# Designing a minibinder for ribosomal RNA large subunit methyltransferase H

The target is ribosomal RNA large subunit methyltransferase H from Bacteroidota.

Target sequence: MKIQIWTIGKEDEVYIKAGVEDFTKRISRYFGAEWIIIPPPKNSNKLPIAEAKKKEGEMISSMLKKDDYLVVLDEKGKTMTSQKLANFIQSRANESVKQLVFLIGGAYGIDGEVLRRANYCLSLSEFTFPHQLVRLILAEQIYRACTIIRKEKYHHD

Starting binder sequence: NYEEQWERMFEAAGDNSVARTVLRAFQIYFEKEAKKAKNEEELKRLFKKLKKYLLKFLSDSFPNKDEFKKFLIQ

A model of the two together, with the target as the first chain:
């Protein structure tokens, strides 16, 4: 199974990039892993918010494969403990999912069609985090889940 | 010495996973850039800039954020 982490937005800030690259490399010891920054659609900043969201959603839908398992990060999604996230990732691997995709949406949030296509809506916390910080937290949480799956020393209950 | 300052920051973060994750990312960045520094003055400027940037990431998730903020301002 490959783990894909997609972010719609600008490049990682230098401090965030350092951490995200490190965690992605660590995740790669357990699953194939790739961190992808997706630029917003051309001229989307000149559109009404609803149109910009729809264009972002169409772009994401065109990149998704039929059998991709899509987890959308959404503040209104469900939270998980680190152990629950580990079980979640392991279950997708046991189900022979080829590609598990975690999507961090753009500035306007996630388009309704993408939300309907999503297999799960995940919230990292009840608190709102800056977009750059969400990237880092997600990468660390996925790595932490990997260490729990393999019963390695990183996570403490 | 920088290791002691990192230890103090991680102690201030306690068991808060978000705070520790942020500190780890900044520590990785500092260690990477420290290898490029030509002298101690460049290292001091880098570390001071890093502490200023950490203030931007202060949130309710940091335990003792007021004490941590005082440390970062020094």
């Amino acid at each position: 199974m490959k783990i894909q982490i997609w972010t719609i937005g600008k490049e990682d800030e230098v401090y965030i990039k350092a951490g995200v690259e490190d965690f992605t490399k660590r995740i790669s010891r357990y699953f194939g892993a790739e961190w992808i920054i997706i630029p917003p659609p051309k001229n989307s900043n000149k559109l009404p918010i609803a149109e910009a969201k729809k264009k972002e959603g169409e772009m994401i839908s065109s990149m998704l494969k039929k059998d991709d398992y899509l987890v959308v990060l959404d503040e209104k999604g469900k939270t998980m403990t680190s152990q629950k996230l580990a079980n979640f990732i392991q279950s997708r691997a046991n189900e022979s999912v080829k590609q598990l995709v975690f999507l961090i949406g753009g500035a306007y949030g996630i388009d309704g069609e993408v939300l309907r296509r999503a297999n799960y809506c995940l919230s990292l916390s009840e608190f709102t985090f800056p977009h750059q910080l969400v990237r880092l937290i997600l990468a660390e949480q996925i790595y932490r889940a990997c260490t729990i799956i393999r019963k390695e020393k990183y996570h403490h209950d | 010495n920088y290791e002691e300052q990192w230890e103090r920051m991680f102690e201030a973060a306690g068991d808060n996973s978000v705070a520790r994750t942020v500190l780890r990312a900044f520590q990785i960045y500092f260690e990477k850039e420290a290898k490029k520094a030509k002298n101690e003055e460049e290292l001091k400027r880098l570390f001071k800039k890093l502490k200023k940037y950490l203030l931007k990431f202060l949130s309710d998730s940091f335990p003792n954020k007021d004490e941590f903020k005082k440390f970062l301002i020094q």

All structures and outcomes here are computed predictions, and none has been confirmed by experiment.

## Helix 2 and its neighbours on helix 3

Problem 1. The binder mutations are Arg24 to Tyr, Ile28 to Met, Lys49 to Phe and Leu50 to Asn. Arg24 rests on target Phe23 and hydrogen-bonds to target Tyr154, while Ile28 meets target Ala18 and Asp22. Leu50 grazes target Tyr15, and Lys49 has no steady partner. How does this trial compare with the start?

Solution. Predicted binding is essentially unchanged, so the start is kept. Tyr24 trades the Tyr154 bond for bonds to target Asp22 and Arg26, while Met28 loses Ala18 and Asn50 loses Tyr15. Gains and losses may cancel.

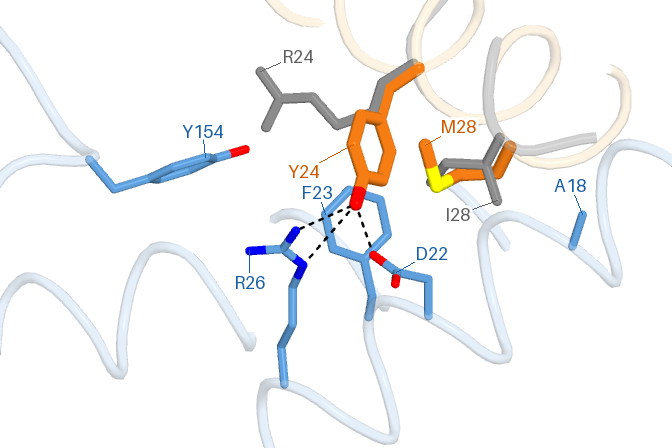
Arg24 to Tyr and Ile28 to Met near target Asp22, Phe23 and Arg26, with old side chains gray, new ones orange and target residues blue. Dashes in these pictures mark polar contacts in a single prediction; a bond that most other predictions lack is treated as absent in the text.

Problem 2. What follows from Thr21 to Ser, Arg24 to Lys, Phe26 to Leu and Phe57 to Leu? On the target, Thr21 touches Leu136 and Glu140, Arg24 touches Phe23 and Tyr154, Phe26 touches Tyr15, and Phe57 touches Ile16 and Leu133.

Solution. The variant ranks worse, and its placement is uncertain. Four contacting side chains shrink at once, which probably removes too much packing.

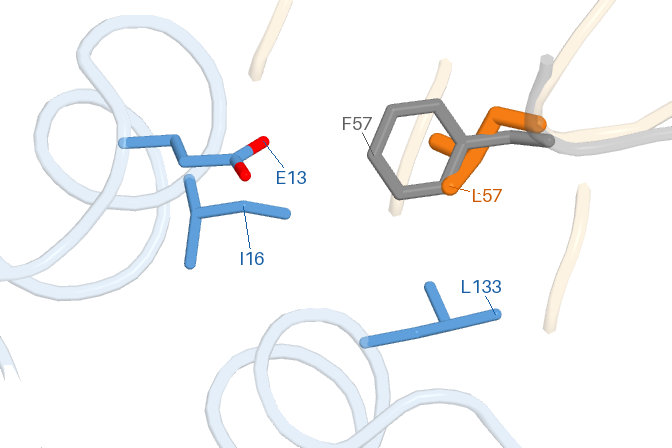
Phe57 to Leu, overlaid on the earlier pose, near target Glu13, Ile16 and Leu133.

Problem 3. Binder Glu31 has no lasting contact with the target. Does Glu31 to Lys matter?

Solution. The ranking holds level and the mutation is dropped. Lys31 finds no partner either, which likely explains why reversing the charge does so little.

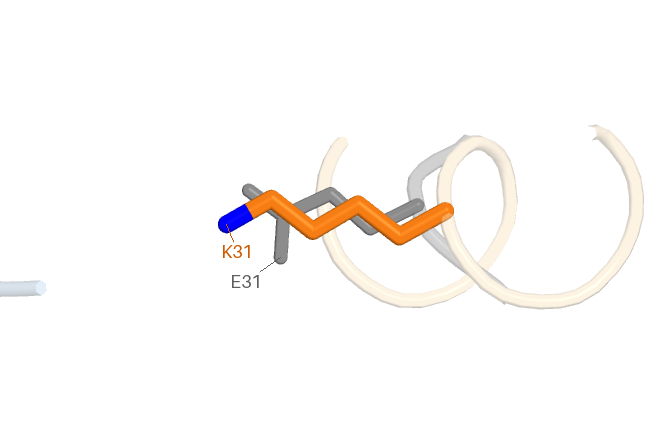
Glu31 to Lys, with no target residue close enough to draw.

Problem 4. Val18 lies against target Phe129 and Ile137, and Ala25 against target Leu136. What do Val18 to Ile and Ala25 to Ile do?

Solution. Predicted binding is reduced, and no reliable complex emerges. Isoleucine suits hydrophobic neighbours chemically, but one or both sites may lack room.

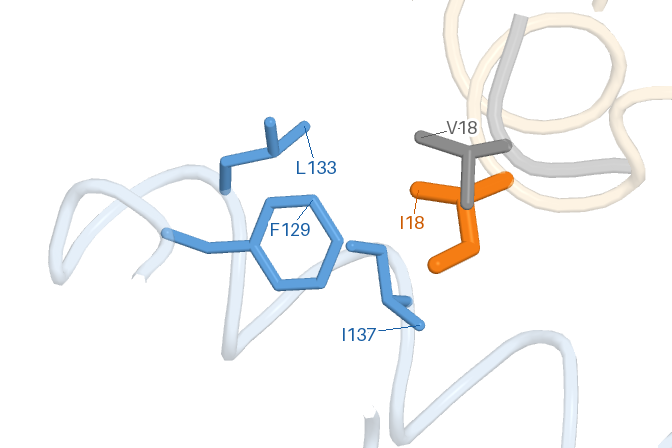
Val18 to Ile, overlaid on the earlier pose, near target Phe129, Leu133 and Ile137.

Problem 5. This trial combines Ser17 to Asp, Ala25 to Phe, Phe26 to Lys and Tyr53 to Trp. Ser17 brushes target Gln141, Ala25 meets target Leu136, and both aromatics lean on target Tyr15. How does it rank?

Solution. It ranks worse, with no dependable pose. Crowding at position 25 and the loss of the Phe26 ring are both plausible causes.

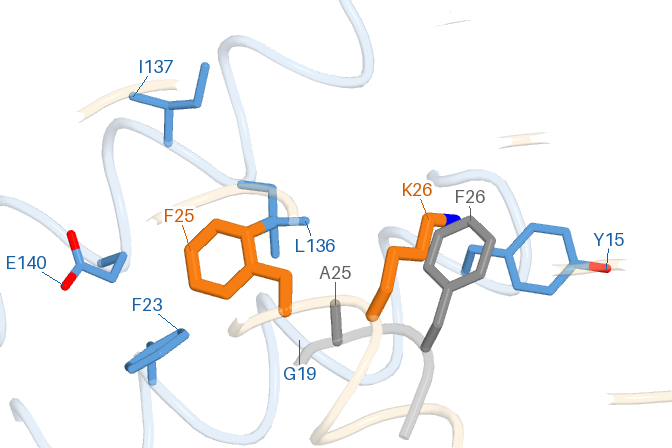
Ala25 to Phe and Phe26 to Lys near target Tyr15, Gly19 and Leu136.

Problem 6. What about Ser17 to Asn, Thr21 to Gly, Ala25 to Leu and Leu50 to Gln? Thr21 and Ala25 share target Leu136, with Thr21 also reaching target Glu140. Ser17 and Leu50 only skim target Gln141 and Tyr15, respectively.

Solution. Predicted binding is reduced and the docking is uncertain. Glycine removes a contacting side chain and tends to destabilize helices, and position 25 is again enlarged.

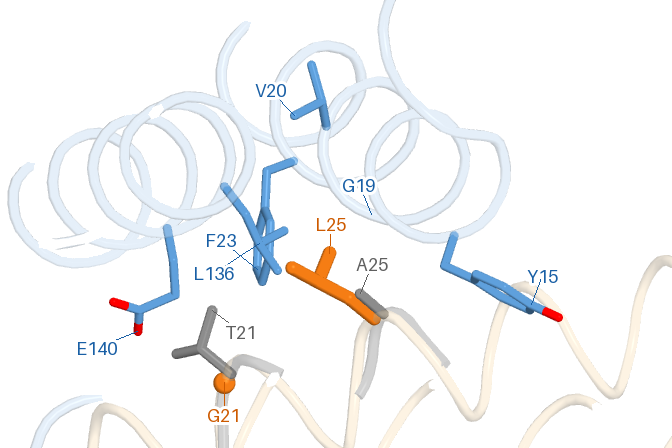
Ala25 to Leu and Thr21 to Gly, overlaid on the earlier pose, near target Phe23, Leu136 and Glu140.

Problem 7. Val18 meets target Phe129 and Ile137, while Tyr29 covers target Val14, Tyr15 and Ala18. How do Val18 to Met and Tyr29 to Met fare?

Solution. The pair ranks worse and cannot be placed with confidence. Flexible methionine may be a poor substitute for a ring spanning three residues, though position 18 could contribute.

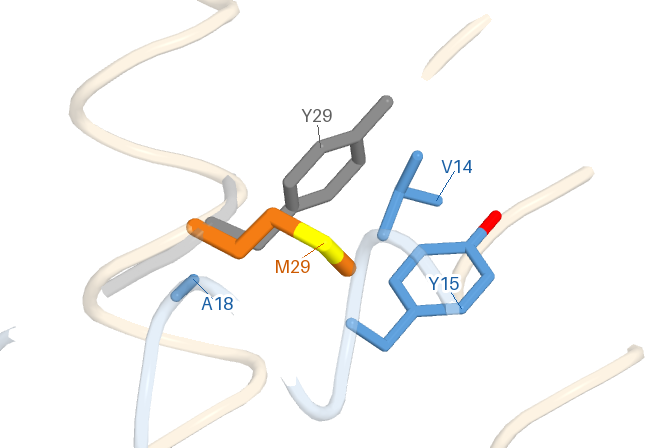
Tyr29 to Met, overlaid on the earlier pose, near target Val14, Tyr15 and Ala18.

Problem 8. The mutations are Arg24 to Met, Ala25 to Val, Tyr53 to Asp and Phe57 to Asp. In order, the old residues touch target Phe23 and Tyr154; Leu136; Tyr15; and Ile16 and Leu133. What happens?

Solution. Predicted binding is reduced, without a trustworthy pose. Placing two charges against largely nonpolar surface is probably costly, as valine at 25 may be. The start remains the best design so far.

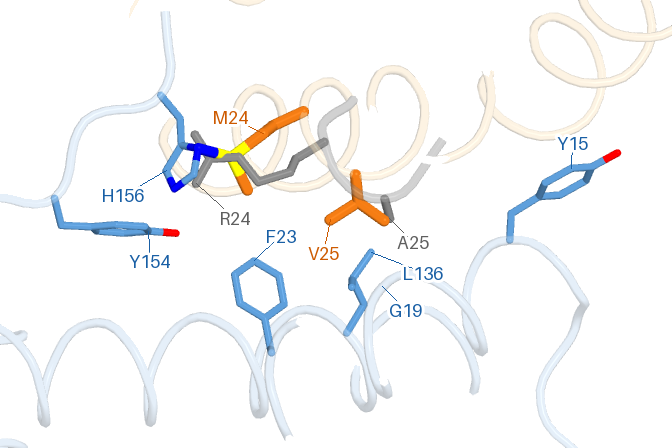
Ala25 to Val and Arg24 to Met near target Phe23, Leu136 and Tyr154.

## The edges near target Arg26 and Arg144

Problem 9. Arg24 contacts target Phe23 and Tyr154, and Leu50 grazes target Tyr15. What comes of Arg24 to Tyr with Leu50 to Ala?

Solution. This ranks better, and both mutations are carried forward. Tyr24 lies against target Asp22 and Phe23 and hydrogen-bonds to Asp22 and Arg26. Ala50 still grazes Tyr15, and binder Thr21 now reaches Phe23. A ring with a hydroxyl seems to suit this mixed surface, although Tyr24 brought no net gain with its companions in trial 1.

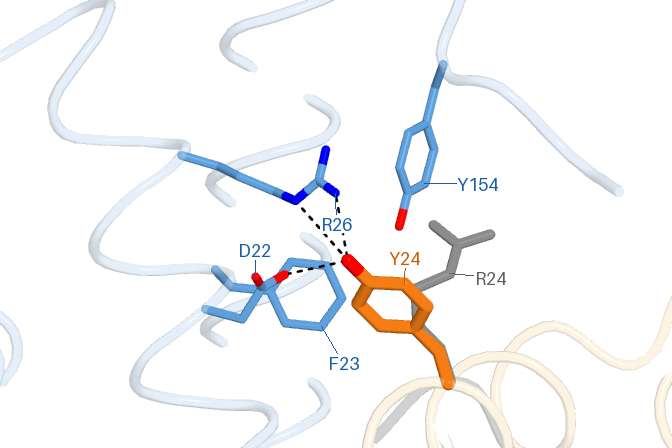
Arg24 to Tyr near target Asp22, Phe23, Arg26 and Tyr154.

Problem 10. Ser17 now skims target Glu140, Gln141 and Arg144, while Tyr53 rests on target Tyr15. What is the effect of Ser17 to Gln and Tyr53 to Thr?

Solution. Predicted binding is improved, making this the best design so far. The longer Gln17 settles against Arg144, and Thr53 keeps the Tyr15 contact. Extra reach may help at this polar edge, but the two mutations cannot be separated.

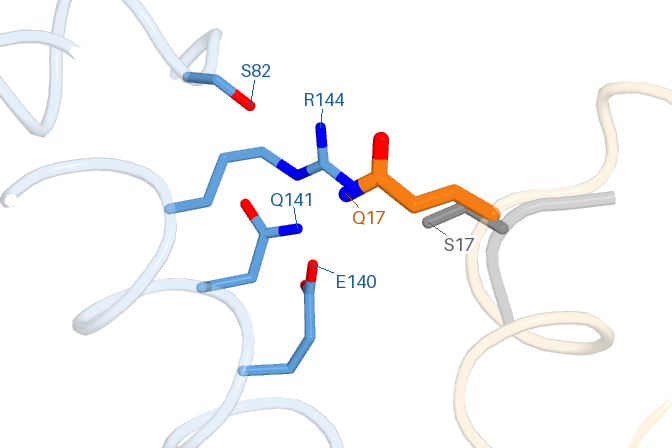
Ser17 to Gln near target Glu140, Gln141 and Arg144.

## Around target Tyr15 and Leu136

Problem 11. How do Lys49 to Arg, Ala50 to Gln, Thr53 to Ser and Phe57 to Ile fare? Positions 49 and 50 currently lack steady contacts, Thr53 meets target Tyr15, and Phe57 brushes target Ile16.

Solution. The ranking hardly moves, so none is kept. Ser53 holds Tyr15, and Ile57 reaches target Leu133. Binder Val18 and Val22 gain target Phe129 and Leu133, respectively, but Thr21 loses target Phe23. The packing seems merely redistributed.

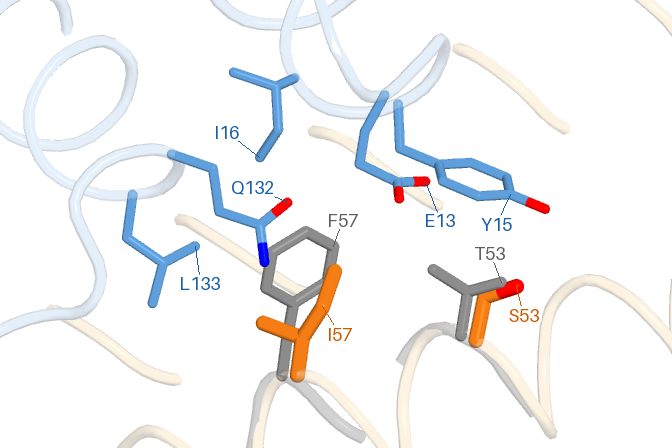
Phe57 to Ile and Thr53 to Ser near target Tyr15, Ile16 and Leu133.

Problem 12. This trial makes Arg20 to Met, Ala25 to Leu, Lys49 to Leu and Ser61 to Asn. Ala25 meets target Leu136, Arg20 grazes target Asp157, Ser61 grazes target Pro130 and Leu133, and Lys49 is free. What results?

Solution. It ranks far worse, with no reliable placement. Leu25 is the main suspect, since every variant with a bulky residue there has lost ground, though always alongside other mutations.

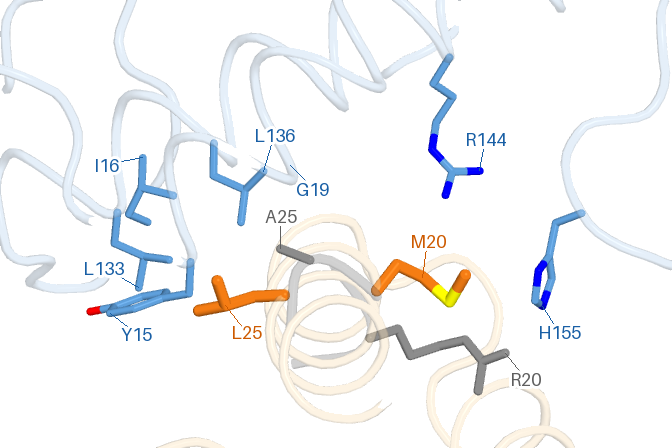
Ala25 to Leu and Arg20 to Met near target Gly19, Leu136 and Arg144.

Problem 13. Ala25 sits against target Leu136. What does Ala25 to Ser do alone?

Solution. Predicted binding is improved, and Ser25 is kept. It retains Leu136 and hydrogen-bonds to the target backbone at Tyr15, Ile16 and Gly19. Binder Val18, Ala50 and Phe57 also gain contact with target Phe129, Tyr15 and Gln132, respectively. The helices apparently approach so closely here that a small hydroxyl fits where larger groups would not.

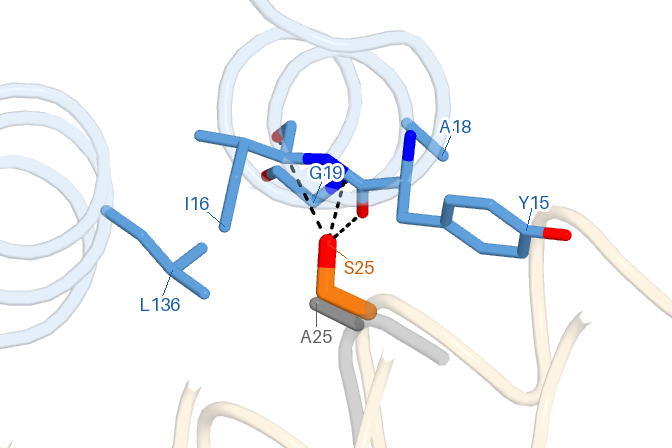
Ala25 to Ser near target Tyr15, Ile16, Gly19 and Leu136.

Problem 14. Phe26 rests on target Tyr15, which Lys49 only brushes. How do Phe26 to Arg and Lys49 to Gly rank?

Solution. They rank worse. Both Tyr15 contacts persist, but Ser25 loses its bond to target Ile16, Val18 loses target Phe129, and Ile28 loses target Asp22. Arginine may seat the binder less well, or glycine may loosen helix 3.

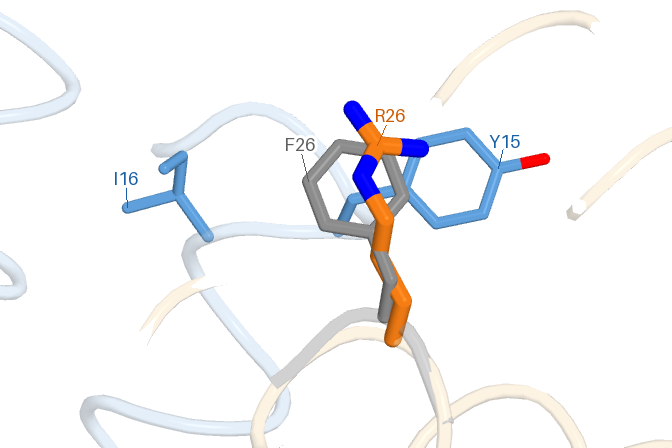
Phe26 to Arg near target Tyr15 and Ile16.

## Around target Phe129, Pro130 and Leu133

Problem 15. What follows from Val22 to Glu, Thr53 to Asp, Asp60 to Asn and Pro63 to Phe? Thr53 meets target Tyr15. The others make glancing target contacts: Val22 with Leu133 and Leu136, Asp60 with Pro130, and Pro63 with Phe127.

Solution. Predicted binding is greatly reduced. Asp53 hydrogen-bonds to Tyr15 and binder Lys32 forms a salt bridge with target Glu21, but Glu22 presses a charge against Leu133. Binder Thr21, Ser25 and Ile28 each lose a contact. The cost of burying acidic groups probably outweighs the new bonds.

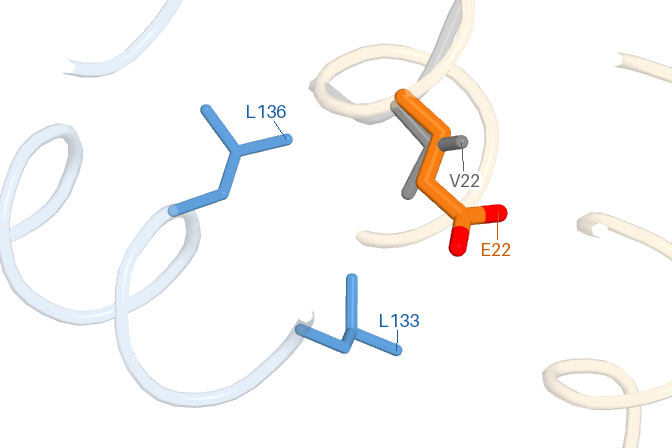
Val22 to Glu near target Leu133 and Leu136.

Problem 16. The mutations are Val18 to Glu, Leu23 to Val, Phe57 to Tyr and Ser61 to Tyr. On the target, Val18 touches Phe129 and Ile137, Phe57 touches Glu13, Ile16 and Gln132, and Ser61 touches Phe129. Binder Leu23 has no steady partner. What happens?

Solution. The variant ranks better, and all four are carried forward. Both tyrosines cover target Pro130 and Leu133, Tyr57 hydrogen-bonds to Glu13, and binder Phe62 gains Phe129. Glu18 keeps valine's contacts, perhaps through its nonpolar stem, while Ser25 loses its Ile16 bond. Wider aromatic packing is a likely reason, though no mutation is tested alone.

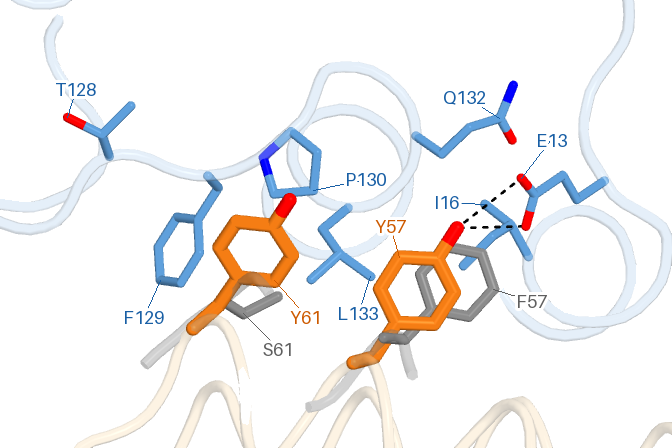
Phe57 to Tyr and Ser61 to Tyr near target Glu13, Pro130 and Leu133.

## The face along target Val14 to Arg26

Problem 17. Tyr24 engages target Asp22, Phe23 and Arg26. Phe26, Tyr29 and Ala50 surround target Tyr15, with Tyr29 also on target Val14 and Ala18. What do Tyr24 to Trp, Phe26 to Tyr, Tyr29 to Arg and Ala50 to Trp do?

Solution. This ranks far worse, and the pose becomes uncertain. Tryptophan cannot reproduce the hydroxyl's bonds at 24, while added bulk and charge may disturb the cluster around Tyr15.

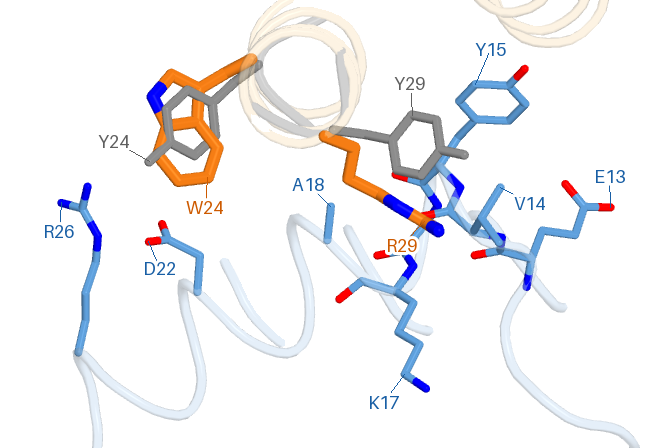
Tyr24 to Trp and Tyr29 to Arg, overlaid on the earlier pose, near target Tyr15, Asp22 and Arg26.

Problem 18. Phe26 leans on target Tyr15, and Lys49 skims it. How do Phe26 to Met and Lys49 to Ile compare?

Solution. Predicted binding is reduced. Met26 still meets Tyr15 and Ile49 still skims it, but binder Val22, Ala50 and Tyr57 lose target Leu133, Tyr15 and Pro130, respectively. The phenylalanine's shape may help position its neighbours.

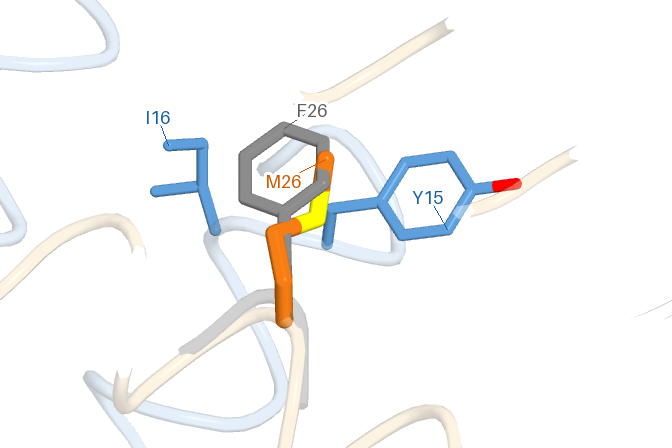
Phe26 to Met near target Tyr15 and Ile16.

Problem 19. What comes of Glu18 to Ile, Thr21 to Asn, Tyr24 to Phe and Phe62 to Trp? Glu18 and Phe62 share target Phe129, with Glu18 also on target Ile137. Thr21 meets target Phe23, Leu136 and Glu140, and Tyr24 bonds to target Asp22 and Arg26.

Solution. The combination ranks worse. Phe24 still packs but loses both hydrogen bonds, Asn21 bonds to Glu140 but gives up Phe23 and Leu136, and Trp62 leaves Phe129. These losses seem to outweigh the gains, which include Ile18 reaching target Leu133.

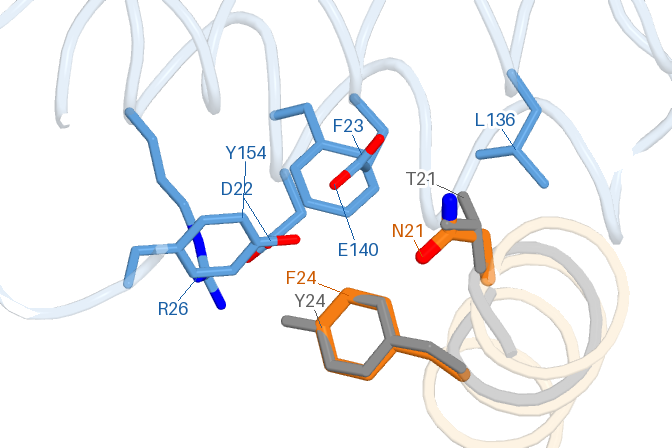
Tyr24 to Phe and Thr21 to Asn near target Asp22, Phe23, Arg26 and Glu140.

## The whole interface

The best design overall comes from trial 16, includes the mutations from trials 9, 10 and 13, and ranks far better than the start.

Final binder sequence: NYEEQWERMFEAAGDNQEARTVVYSFQIYFEKEAKKAKNEEELKRLFKKAKKTLLKYLSDYFPNKDEFKKFLIQ

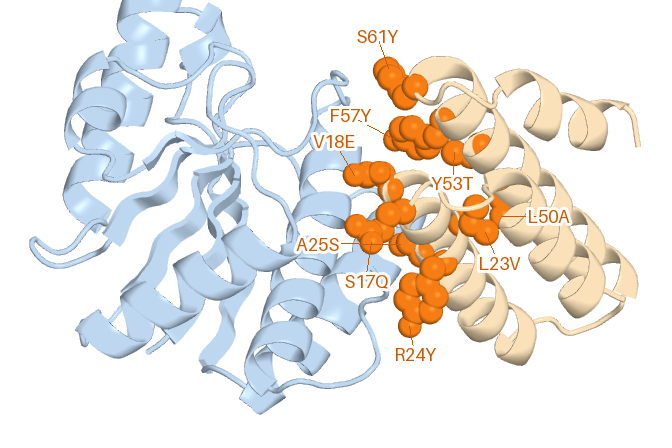
The final complex, with the target pale blue, the binder pale orange and side chains that differ from the start as orange spheres.

On binder helix 2, the predictions favor a small residue at 25, with serine bonding to the target backbone. This is the only improvement traced to a single mutation. They also favor Tyr24 for target Asp22 and Arg26, Gln17 for target Arg144, and Thr21 and Val22 against target Leu136 and Leu133. Position 18 tolerates valine or glutamate beside target Phe129 and Ile137.

Around target Tyr15, the favored arrangement keeps the rings of Phe26 and Tyr29, with small, uncharged residues at 50 and 53. Further along helix 3, it places tyrosines at 57 and 61 over target Pro130 and Leu133, followed by Phe62 on target Phe129.

The predictions disfavor bulk at 25, acidic residues at 22, 53 or 57, and replacing Thr21, Phe26 or Tyr29, although these lessons all come from combined mutations.